Engineer: The target is a NifB/NifX family molybdenum-iron cluster-binding protein from Cetobacterium sp.

Target sequence: MKSLRIACPTNDGIILDSQFYGCKNFKVFVVENNKLVDTYLLTPPVYEHGKMPEFLVAEKINIVISGPIGEATLNFLKQHKVELFYGLEGVMVDLIRLYLIHDLKSIGEPYNHKNYKEYIK

Starting nanobody, numbered sequentially along the chain: EVQLVESGGGVVQPGGSLRLSCAASGFIDDLDYFYWYRQAAGIERELIASILTERITEYVDSVKGRFTISRDNSENTMYLQMNSLRAEDTGLYYCAKYKSSLSARVNRRSAYMYWGQGTLVTVSS

Modelled complex:
């Protein structure tokens, strides 16, 4: 039996935060045998911008569901075999529901140095 | 569209207990995330408890150990057992659920909250 850990950035514990960097917490959904069995919160280090993907890898996260994401973060997570669904929004459990029925898909494209200001503050 | 109806509020002495019910008008399943909020006069609504599945519950510190959220999906009903009530627990109690937007085309649409009309709990000495 293998546990999968799905991390979602959030400020209120309910809604997916549009900001991957600068979110207050990650809510982690633990899935075993395609069923949700647990959740917990991760509080990332406040002042280590650019370290968010490393933090998630260190916490053994398998899957990330997020809003807009940068190309560098996508590439780093991919190199560490972390699956990423990006460009999403809404209630986190609805996104988990879509994941469990194999119907969750990323929307849009990762941002880069030319357009990042449209997505981050 | 889902309707939520709270019941079970009333007047109770400090130290007493009440059990609130929240009946949902539609089918609910383990992935429907339900919440209890409360609102004292002149204050913003405060999230106090949430439930996902029968087993994944969360509470704010001020009610932890005293309140228990639970659900019965076969009855389309969620509950809040409130024990050791204090004057500070007085207020309108609302159950809430986010509108499901489950579809293959999840995009930037905002989720909506369904709210009940509230049930009044008064803890009086």
């Amino acid at each position: 039996m293998k546990s999968l850990r799905i991390a979602c950035p959030t400020n209120d514990g309910i809604i997916l935060d549009s900001q991957f960097y600068g979110c207050k917490n990650f809510k982690v959904f633990v899935v075993e045998n395609n069923k949700l069995v647990d959740t917990y919160l991760l509080t990332p280090p406040v002042y280590e911008h650019g370290k968010m993907p490393e933090f998630l890898v260190a916490e053994k996260i398998n899957i990330v569901i997020s809003g807009p994401i940068g190309e560098a973060t996508l590439n780093f997570l991919k190199q560490h075999k972390v699956e990423l669904f990006y460009g999403l929004e809404g209630v986190m459990v609805d996104l988990i529901r879509l994941y469990l029925i194999h119907d969750l898909k990323s929307i849009g494209e990762p941002y880069n140095h030319k357009n990042y200001k449209e997505y981050i503050k | 569209e889902v309707q939520l109806v709270e019941s079970g509020g009333g007047v109770v002495q400090p130290g007493g207990s009440l059990r609130l019910s929240c009946a949902a008008s539609g089918f609910i399943d383990d992935l429907d995330y339900f919440y209890w909020y409360r609102q004292a006069a002149g204050i913003e609504r405060e999230l106090i408890a949430s439930i996902l599945t029968e087993r994944i519950t969360e509470y704010v510190d001020s009610v932890k150990g005293r309140f228990t959220i639970s659900r019965d999906n076969s009855e389309n009903t969620m509950y809040l057992q409130m024990n050791s009530l204090r004057a500070e627990d007085t207020g309108l109690y609302y159950c809430a659920k986010y509108k499901s937007s489950l579809s293959a085309r999840v995009n930037r649409r905002s989720a909506y909250m369904y709210w009940g009309q509230g049930t009044l709990v008064t803890v009086s000495s």

Analyst: All structures and outcomes here are computed rather than measured, with each effect drawn from a comparison of predicted interfaces.

Engineer: Does changing leucine 31 to aspartate and valine 106 to phenylalanine reduce the binder's affinity?

Analyst: Yes, predicted affinity decreases. In CDR1, Leu31 rests against target Leu36 and Arg97, with a backbone hydrogen bond to the latter, while Val106 in CDR3 only grazes target Glu89. The variant has no reliable placement. Losing the nonpolar leucine may hurt, but either change could be responsible.

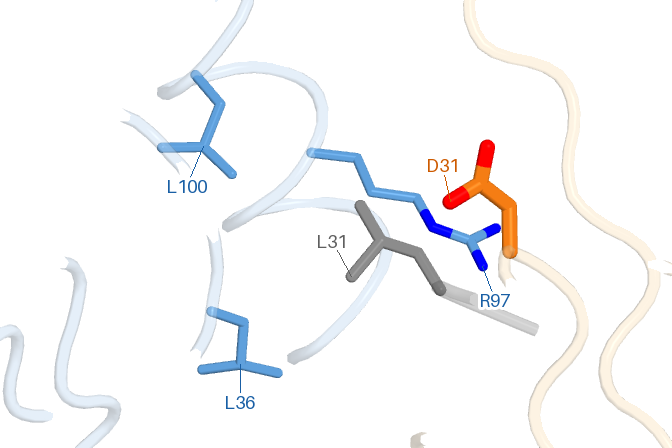
Leucine 31 to aspartate, with the old side chain gray, the new one orange, and target Leu36, Arg97 and Leu100 blue. Throughout, dashed lines are the polar contacts of just the one model drawn; the text counts only contacts that most of the models share.

Engineer: Is isoleucine 56 to leucine with serine 101 to arginine an upgrade over the incumbent?

Analyst: No, it's a predicted downgrade. Ile56 in CDR2 lies along the target strand from Leu36 to Thr39, and Ser101 in CDR3 has a backbone hydrogen bond with target Asp94. The new binding mode is uncertain, so altered shape at 56 and added bulk at 101 both remain suspects.

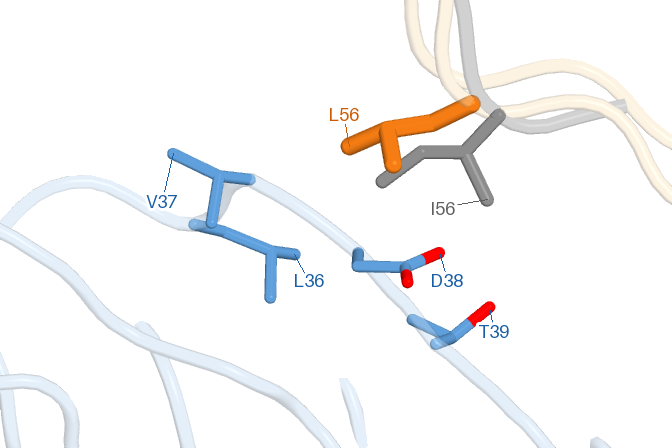
Isoleucine 56 to leucine, beside target Leu36 through Thr39.

Engineer: I only have budget for variants that improve binding. Does isoleucine 56 to threonine with glutamate 58 to glutamine qualify?

Analyst: It doesn't; modelled binding goes down. Threonine offers that strand less nonpolar surface, and glutamine lacks the charge behind Glu58's salt bridge from CDR2 to target Lys27. Either loss could matter, though no dependable pose shows it.

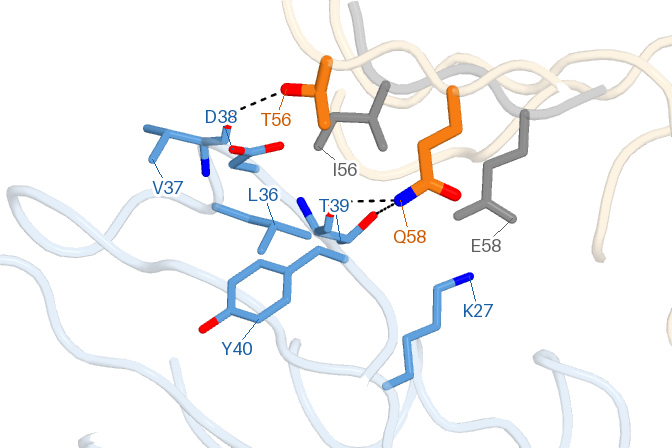
Isoleucine 56 to threonine and glutamate 58 to glutamine, with target Lys27 and Leu36 through Tyr40.

Engineer: Is the variant with aspartate 29 to serine and asparagine 107 to proline going to bind worse?

Analyst: No, about equally in the prediction, so the incumbent stays. In CDR1, position 29 trades a salt bridge with target Arg97 for a hydrogen bond, which may partly compensate. Position 107 in CDR3 still skims target Glu89, and binder Tyr98 loses its contact with target Val91.

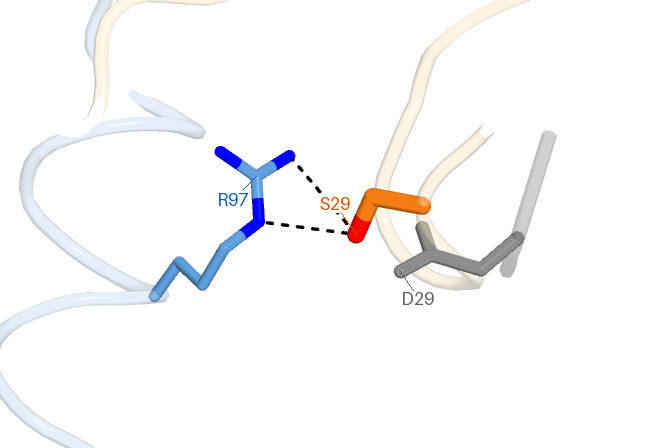
Aspartate 29 to serine, beside target Arg97.

Engineer: Claim: tyrosine 33 to aspartate makes a better binder than the incumbent. Agree or disagree?

Analyst: Agree, it's predicted to bind better and becomes the incumbent. Tyr33 in CDR1 hydrogen-bonds to target Lys27 and leans on Val93. Asp33 instead forms a salt bridge with target Arg97, despite the like charge of target Asp94 nearby.

The binder shifts: Asp29 and Leu31 lose their bonds to target Arg97, and Leu31 leaves target Leu36. Glu54 in CDR2 takes up both partners, while Glu58 gains a hydrogen bond to target Thr39. This rearrangement of acids seems to suit the arginine better.

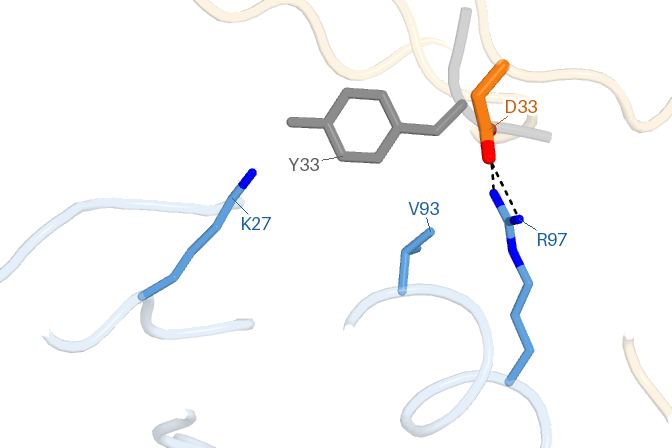
Tyrosine 33 to aspartate, with target Lys27, Val93 and Arg97.

Engineer: Does glutamate 58 to isoleucine reduce affinity?

Analyst: Yes, computed affinity falls sharply. Isoleucine can make neither the salt bridge to target Lys27 nor the hydrogen bond to Thr39. No clear pose emerges, but this polar patch appears to need a charged partner.

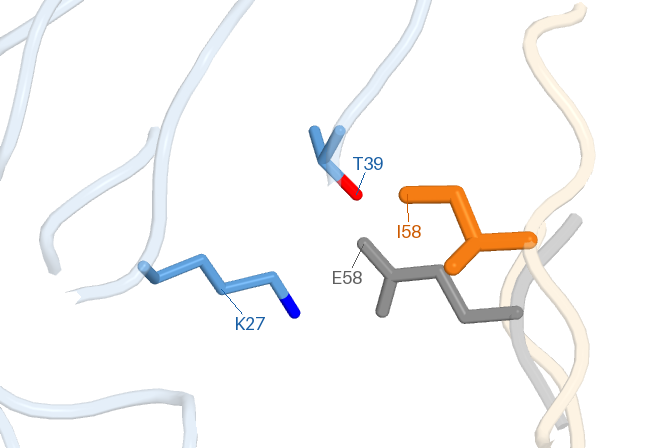
Glutamate 58 to isoleucine, with target Lys27 and Thr39.

Engineer: Is serine 100 to proline an upgrade for binding?

Analyst: No, it's a large predicted downgrade. In this incumbent, Ser100 in CDR3 hydrogen-bonds to target Asp94. Proline has neither a hydroxyl nor a backbone NH to donate, so losing that bond is a plausible cause, although the variant's placement is unresolved.

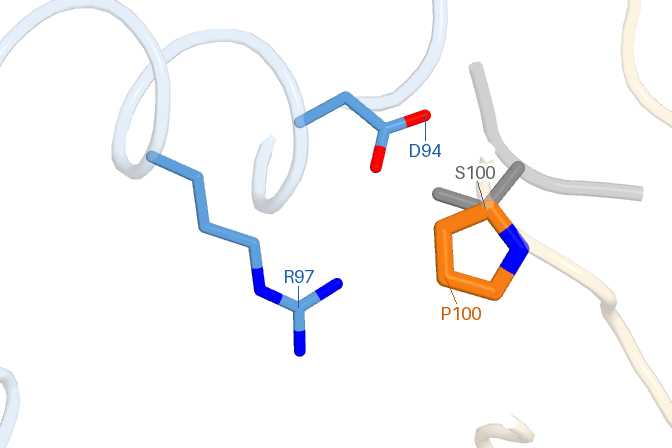
Serine 100 to proline, with target Asp94 and Arg97.

Engineer: Does arginine 105 to aspartate qualify for my improvements-only budget?

Analyst: It doesn't; predicted binding drops steeply. Arg105 in CDR3 only brushes target Lys105 and Ile107, and the variant has no trustworthy pose. Such light contacts don't explain the loss.

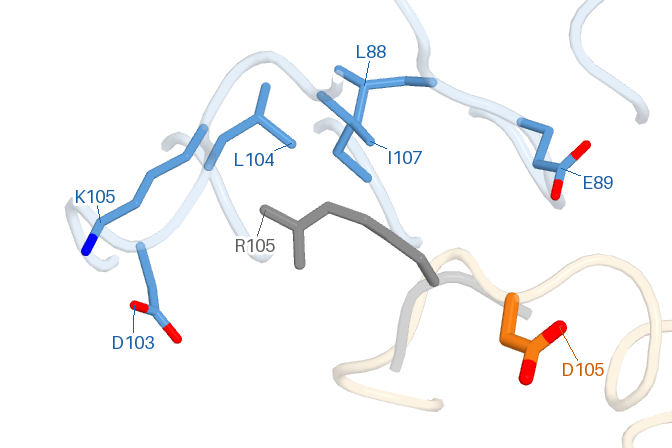
Arginine 105 to aspartate, near target Glu89, Asp103, Lys105 and Ile107.

Engineer: Will the variant with glutamate 54 to histidine and glutamate 58 to tyrosine bind worse?

Analyst: Yes, it's expected to bind far worse. The changes remove the CDR2 acids that pair with target Arg97 and Lys27, respectively. Rings probably substitute poorly for those charges, but the pose is uncertain and their shares of the loss are unknown.

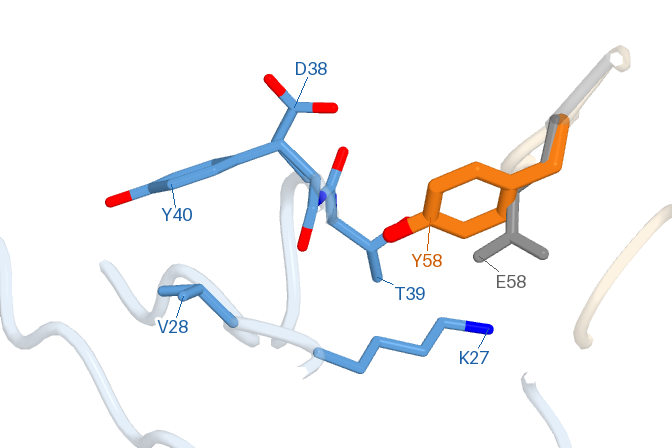
Glutamate 58 to tyrosine, laid onto the earlier design's pose, near target Lys27, Asp38 and Thr39.

Engineer: Claim: threonine 53 to tyrosine with leucine 102 to glutamine beats the incumbent. Agree or disagree?

Analyst: Disagree; it's modelled to bind worse. Thr53 in CDR2 hydrogen-bonds to target Arg97, and Leu102 in CDR3 presses against that same arginine. In the shifted pose, Tyr53 hardly reaches it and Gln102 only grazes target Leu98. A looser hold on the arginine may be the cost.

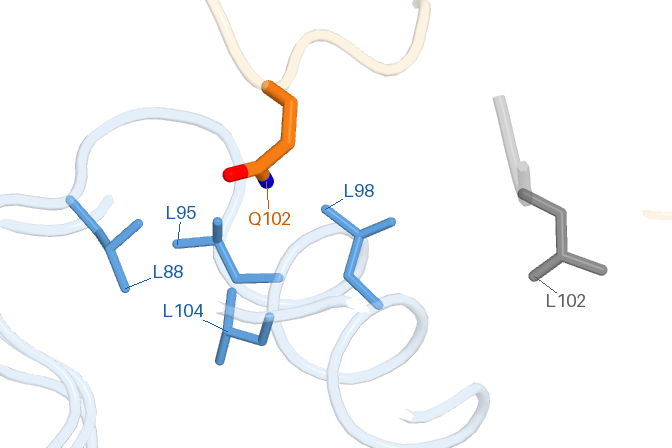
Leucine 102 to glutamine, with the old binder laid onto the new pose, near target Leu88, Leu95, Leu98 and Leu104.

Engineer: Does tyrosine 98 to arginine reduce affinity?

Analyst: No, predicted affinity increases, and the change is carried forward. Tyr98 in CDR3 sits against target Ile14, Ile15 and Val91. As the pose shifts, Arg98 keeps the valine contact and adds a salt bridge to target Asp94. That pairing apparently outweighs both the lost packing and the nearby positive charge of target Arg97.

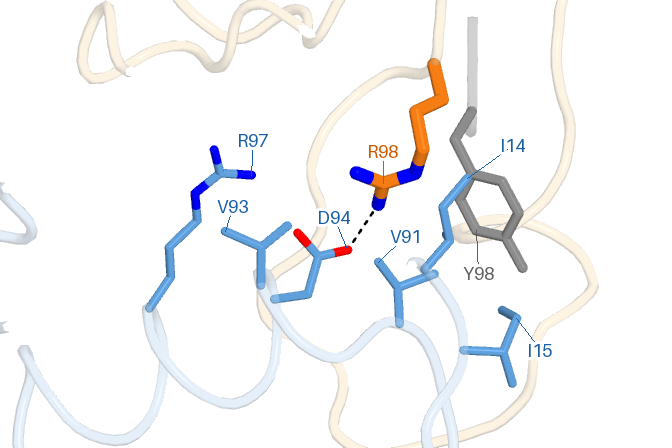
Tyrosine 98 to arginine, with target Ile14, Ile15, Val91, Asp94 and Arg97.

Engineer: Is threonine 53 to serine with serine 101 to glycine an upgrade?

Analyst: No, it's a predicted sideways move and isn't kept. Ser53 retains a hydroxyl and the hydrogen bond to target Arg97, while Gly101 preserves the backbone bond to target Asp94. The trimmed atoms seem dispensable.

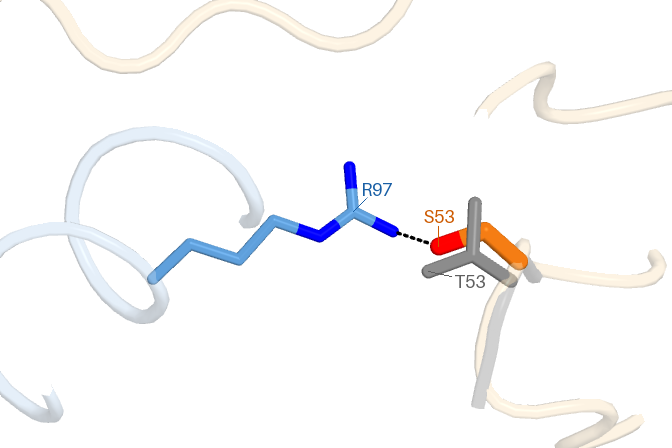
Threonine 53 to serine, beside target Arg97.

Engineer: My budget still covers only gains. Does alanine 104 to proline qualify?

Analyst: It doesn't; computed binding is flat, so the incumbent stands. Ala104 in CDR3 lightly touches target Leu88, Glu89, Leu95 and Leu98. Proline settles more firmly onto that last leucine, apparently too small a gain by itself.

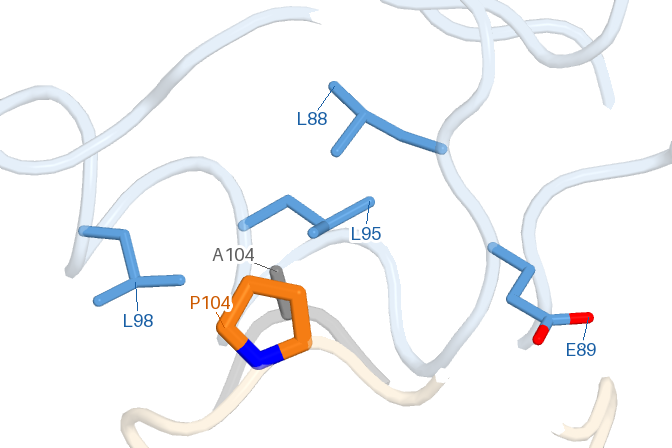
Alanine 104 to proline, with target Leu88, Glu89, Leu95 and Leu98.

Engineer: Is the variant with leucine 52 to isoleucine and arginine 105 to glycine going to bind worse?

Analyst: Yes, much worse by prediction. Position 52 in CDR2 remains in faint contact around target Leu36 and Val93, while position 105 loses its slight touch on target Glu89. The binder moves, bringing Ile56 onto target Thr39 and Asp33 away from target Asp94, but Glu54 loses target Leu36 and its salt bridge to Arg97. That indirect loss may dominate.

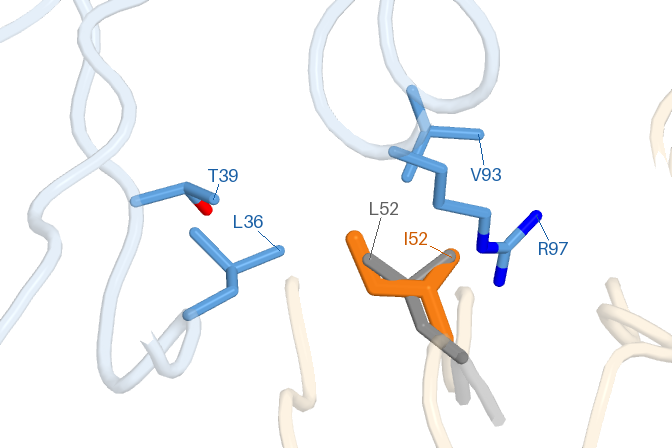
Leucine 52 to isoleucine, with target Leu36, Thr39, Val93 and Arg97.

Engineer: Claim: serine 100 to proline with alanine 104 to proline binds better than the incumbent. Agree or disagree?

Analyst: Agree, predicted binding improves, and both changes are kept. Pro100 lies against target Arg97, as Ser100 does, and Pro104 turns light contacts into packing against target Leu95 and Leu98. Since Pro104 alone makes little difference, the gain seems to need Pro100, perhaps through stiffening CDR3.

Context may explain the earlier loss with Pro100. There it replaces a serine bonded to target Asp94, whereas in this incumbent the serine lacks that bond and binder Arg98 engages the aspartate.

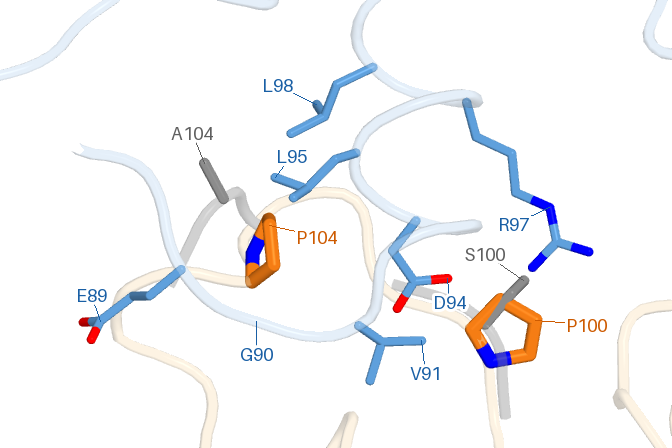
Serine 100 to proline and alanine 104 to proline, with target Asp94, Leu95, Arg97 and Leu98.

Engineer: Does threonine 53 to leucine reduce affinity?

Analyst: Yes, modelled affinity decreases. Leu53 nestles against target Leu36, Val93 and Arg97 but gives up the hydrogen bond to the arginine. Binder Leu52 and Arg55 gain contacts, yet Glu54 loses its packing and salt bridge, and Ile56 leaves target Asp38. Extra nonpolar contact seems a poor trade for those polar bonds.

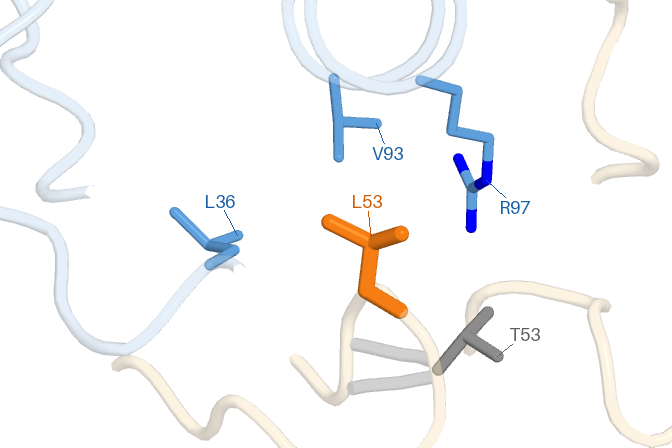
Threonine 53 to leucine, with target Leu36, Val93 and Arg97.

Engineer: Is phenylalanine 34 to leucine with leucine 52 to isoleucine an upgrade?

Analyst: No, it's a major predicted downgrade. Position 34 in CDR1 has no consistent target contact either way, and position 52 stays marginal. Yet the binder repositions: Asp29 and Leu31 return to target Arg97, Asp33 loses its salt bridge there, and Tyr35 leaves target Ile14. The changes may disturb how the loops are supported.

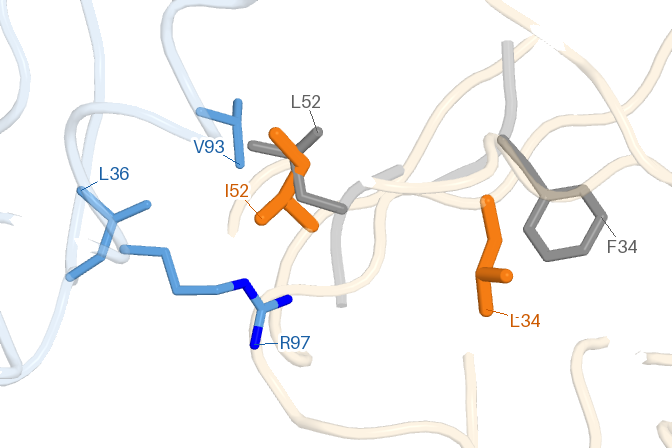
Leucine 52 to isoleucine and phenylalanine 34 to leucine, with target Leu36, Val93 and Arg97.

Engineer: Does aspartate 33 to valine qualify as an improvement worth my budget?

Analyst: It doesn't; expected binding falls a long way. Valine meets target Val93 but cannot form a salt bridge with Arg97. The pose shifts, with binder Asp29 and Leu31 resuming starting contacts, while Thr53 loses target Arg97 and both Tyr35 and framework Leu47 leave target Ile14. This suggests that Asp33's charge anchors the favored pose.

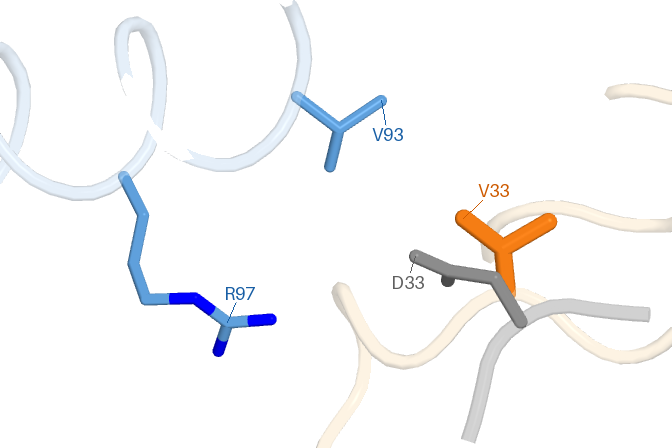
Aspartate 33 to valine, with target Val93 and Arg97.

Engineer: Which design is best overall?

Analyst: The one carrying tyrosine 33 to aspartate, tyrosine 98 to arginine, serine 100 to proline and alanine 104 to proline. It is predicted to bind far better than the start, with a confidently modelled interface.

Its sequence: EVQLVESGGGVVQPGGSLRLSCAASGFIDDLDDFYWYRQAAGIERELIASILTERITEYVDSVKGRFTISRDNSENTMYLQMNSLRAEDTGLYYCAKRKPSLSPRVNRRSAYMYWGQGTLVTVSS

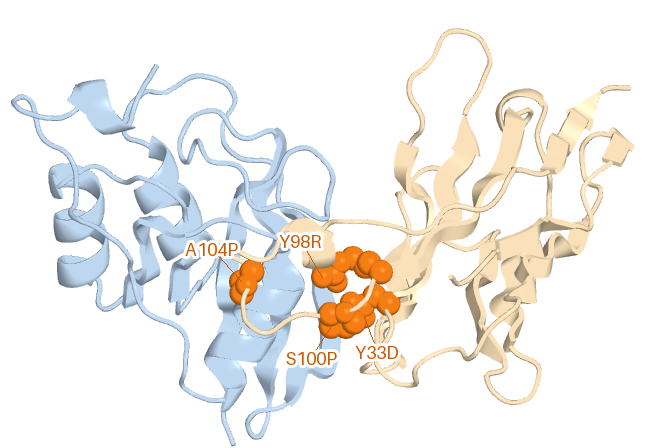
The final complex, with the target pale blue, the binder pale orange and side chains that differ from the start as orange spheres.

Engineer: What does this target want from a binder?

Analyst: The predictions favor surrounding target Arg97 with acids at binder positions 33 and 54, a small hydroxyl side chain at 53, and packing from Pro100 and Leu102. They also favor charged partners for two other target residues: binder Glu58 for Lys27, and binder Arg98 for Asp94, which also bonds to the binder's backbone at 101.

Nonpolar contacts complete the modelled interface. Binder Ile56 covers the target's Leu36 strand, binder Tyr35, Leu47 and Met113 meet target Ile14, and binder Pro104, favored together with Pro100, rests on the target's helical Leu95 and Leu98.

The predictions disfavor removing those acids, enlarging position 53, or introducing proline where a serine still makes a hydrogen bond. They also suggest caution with binder Arg105 and with Leu52, which is changed only in pairs: even lightly contacting residues may help hold the pose.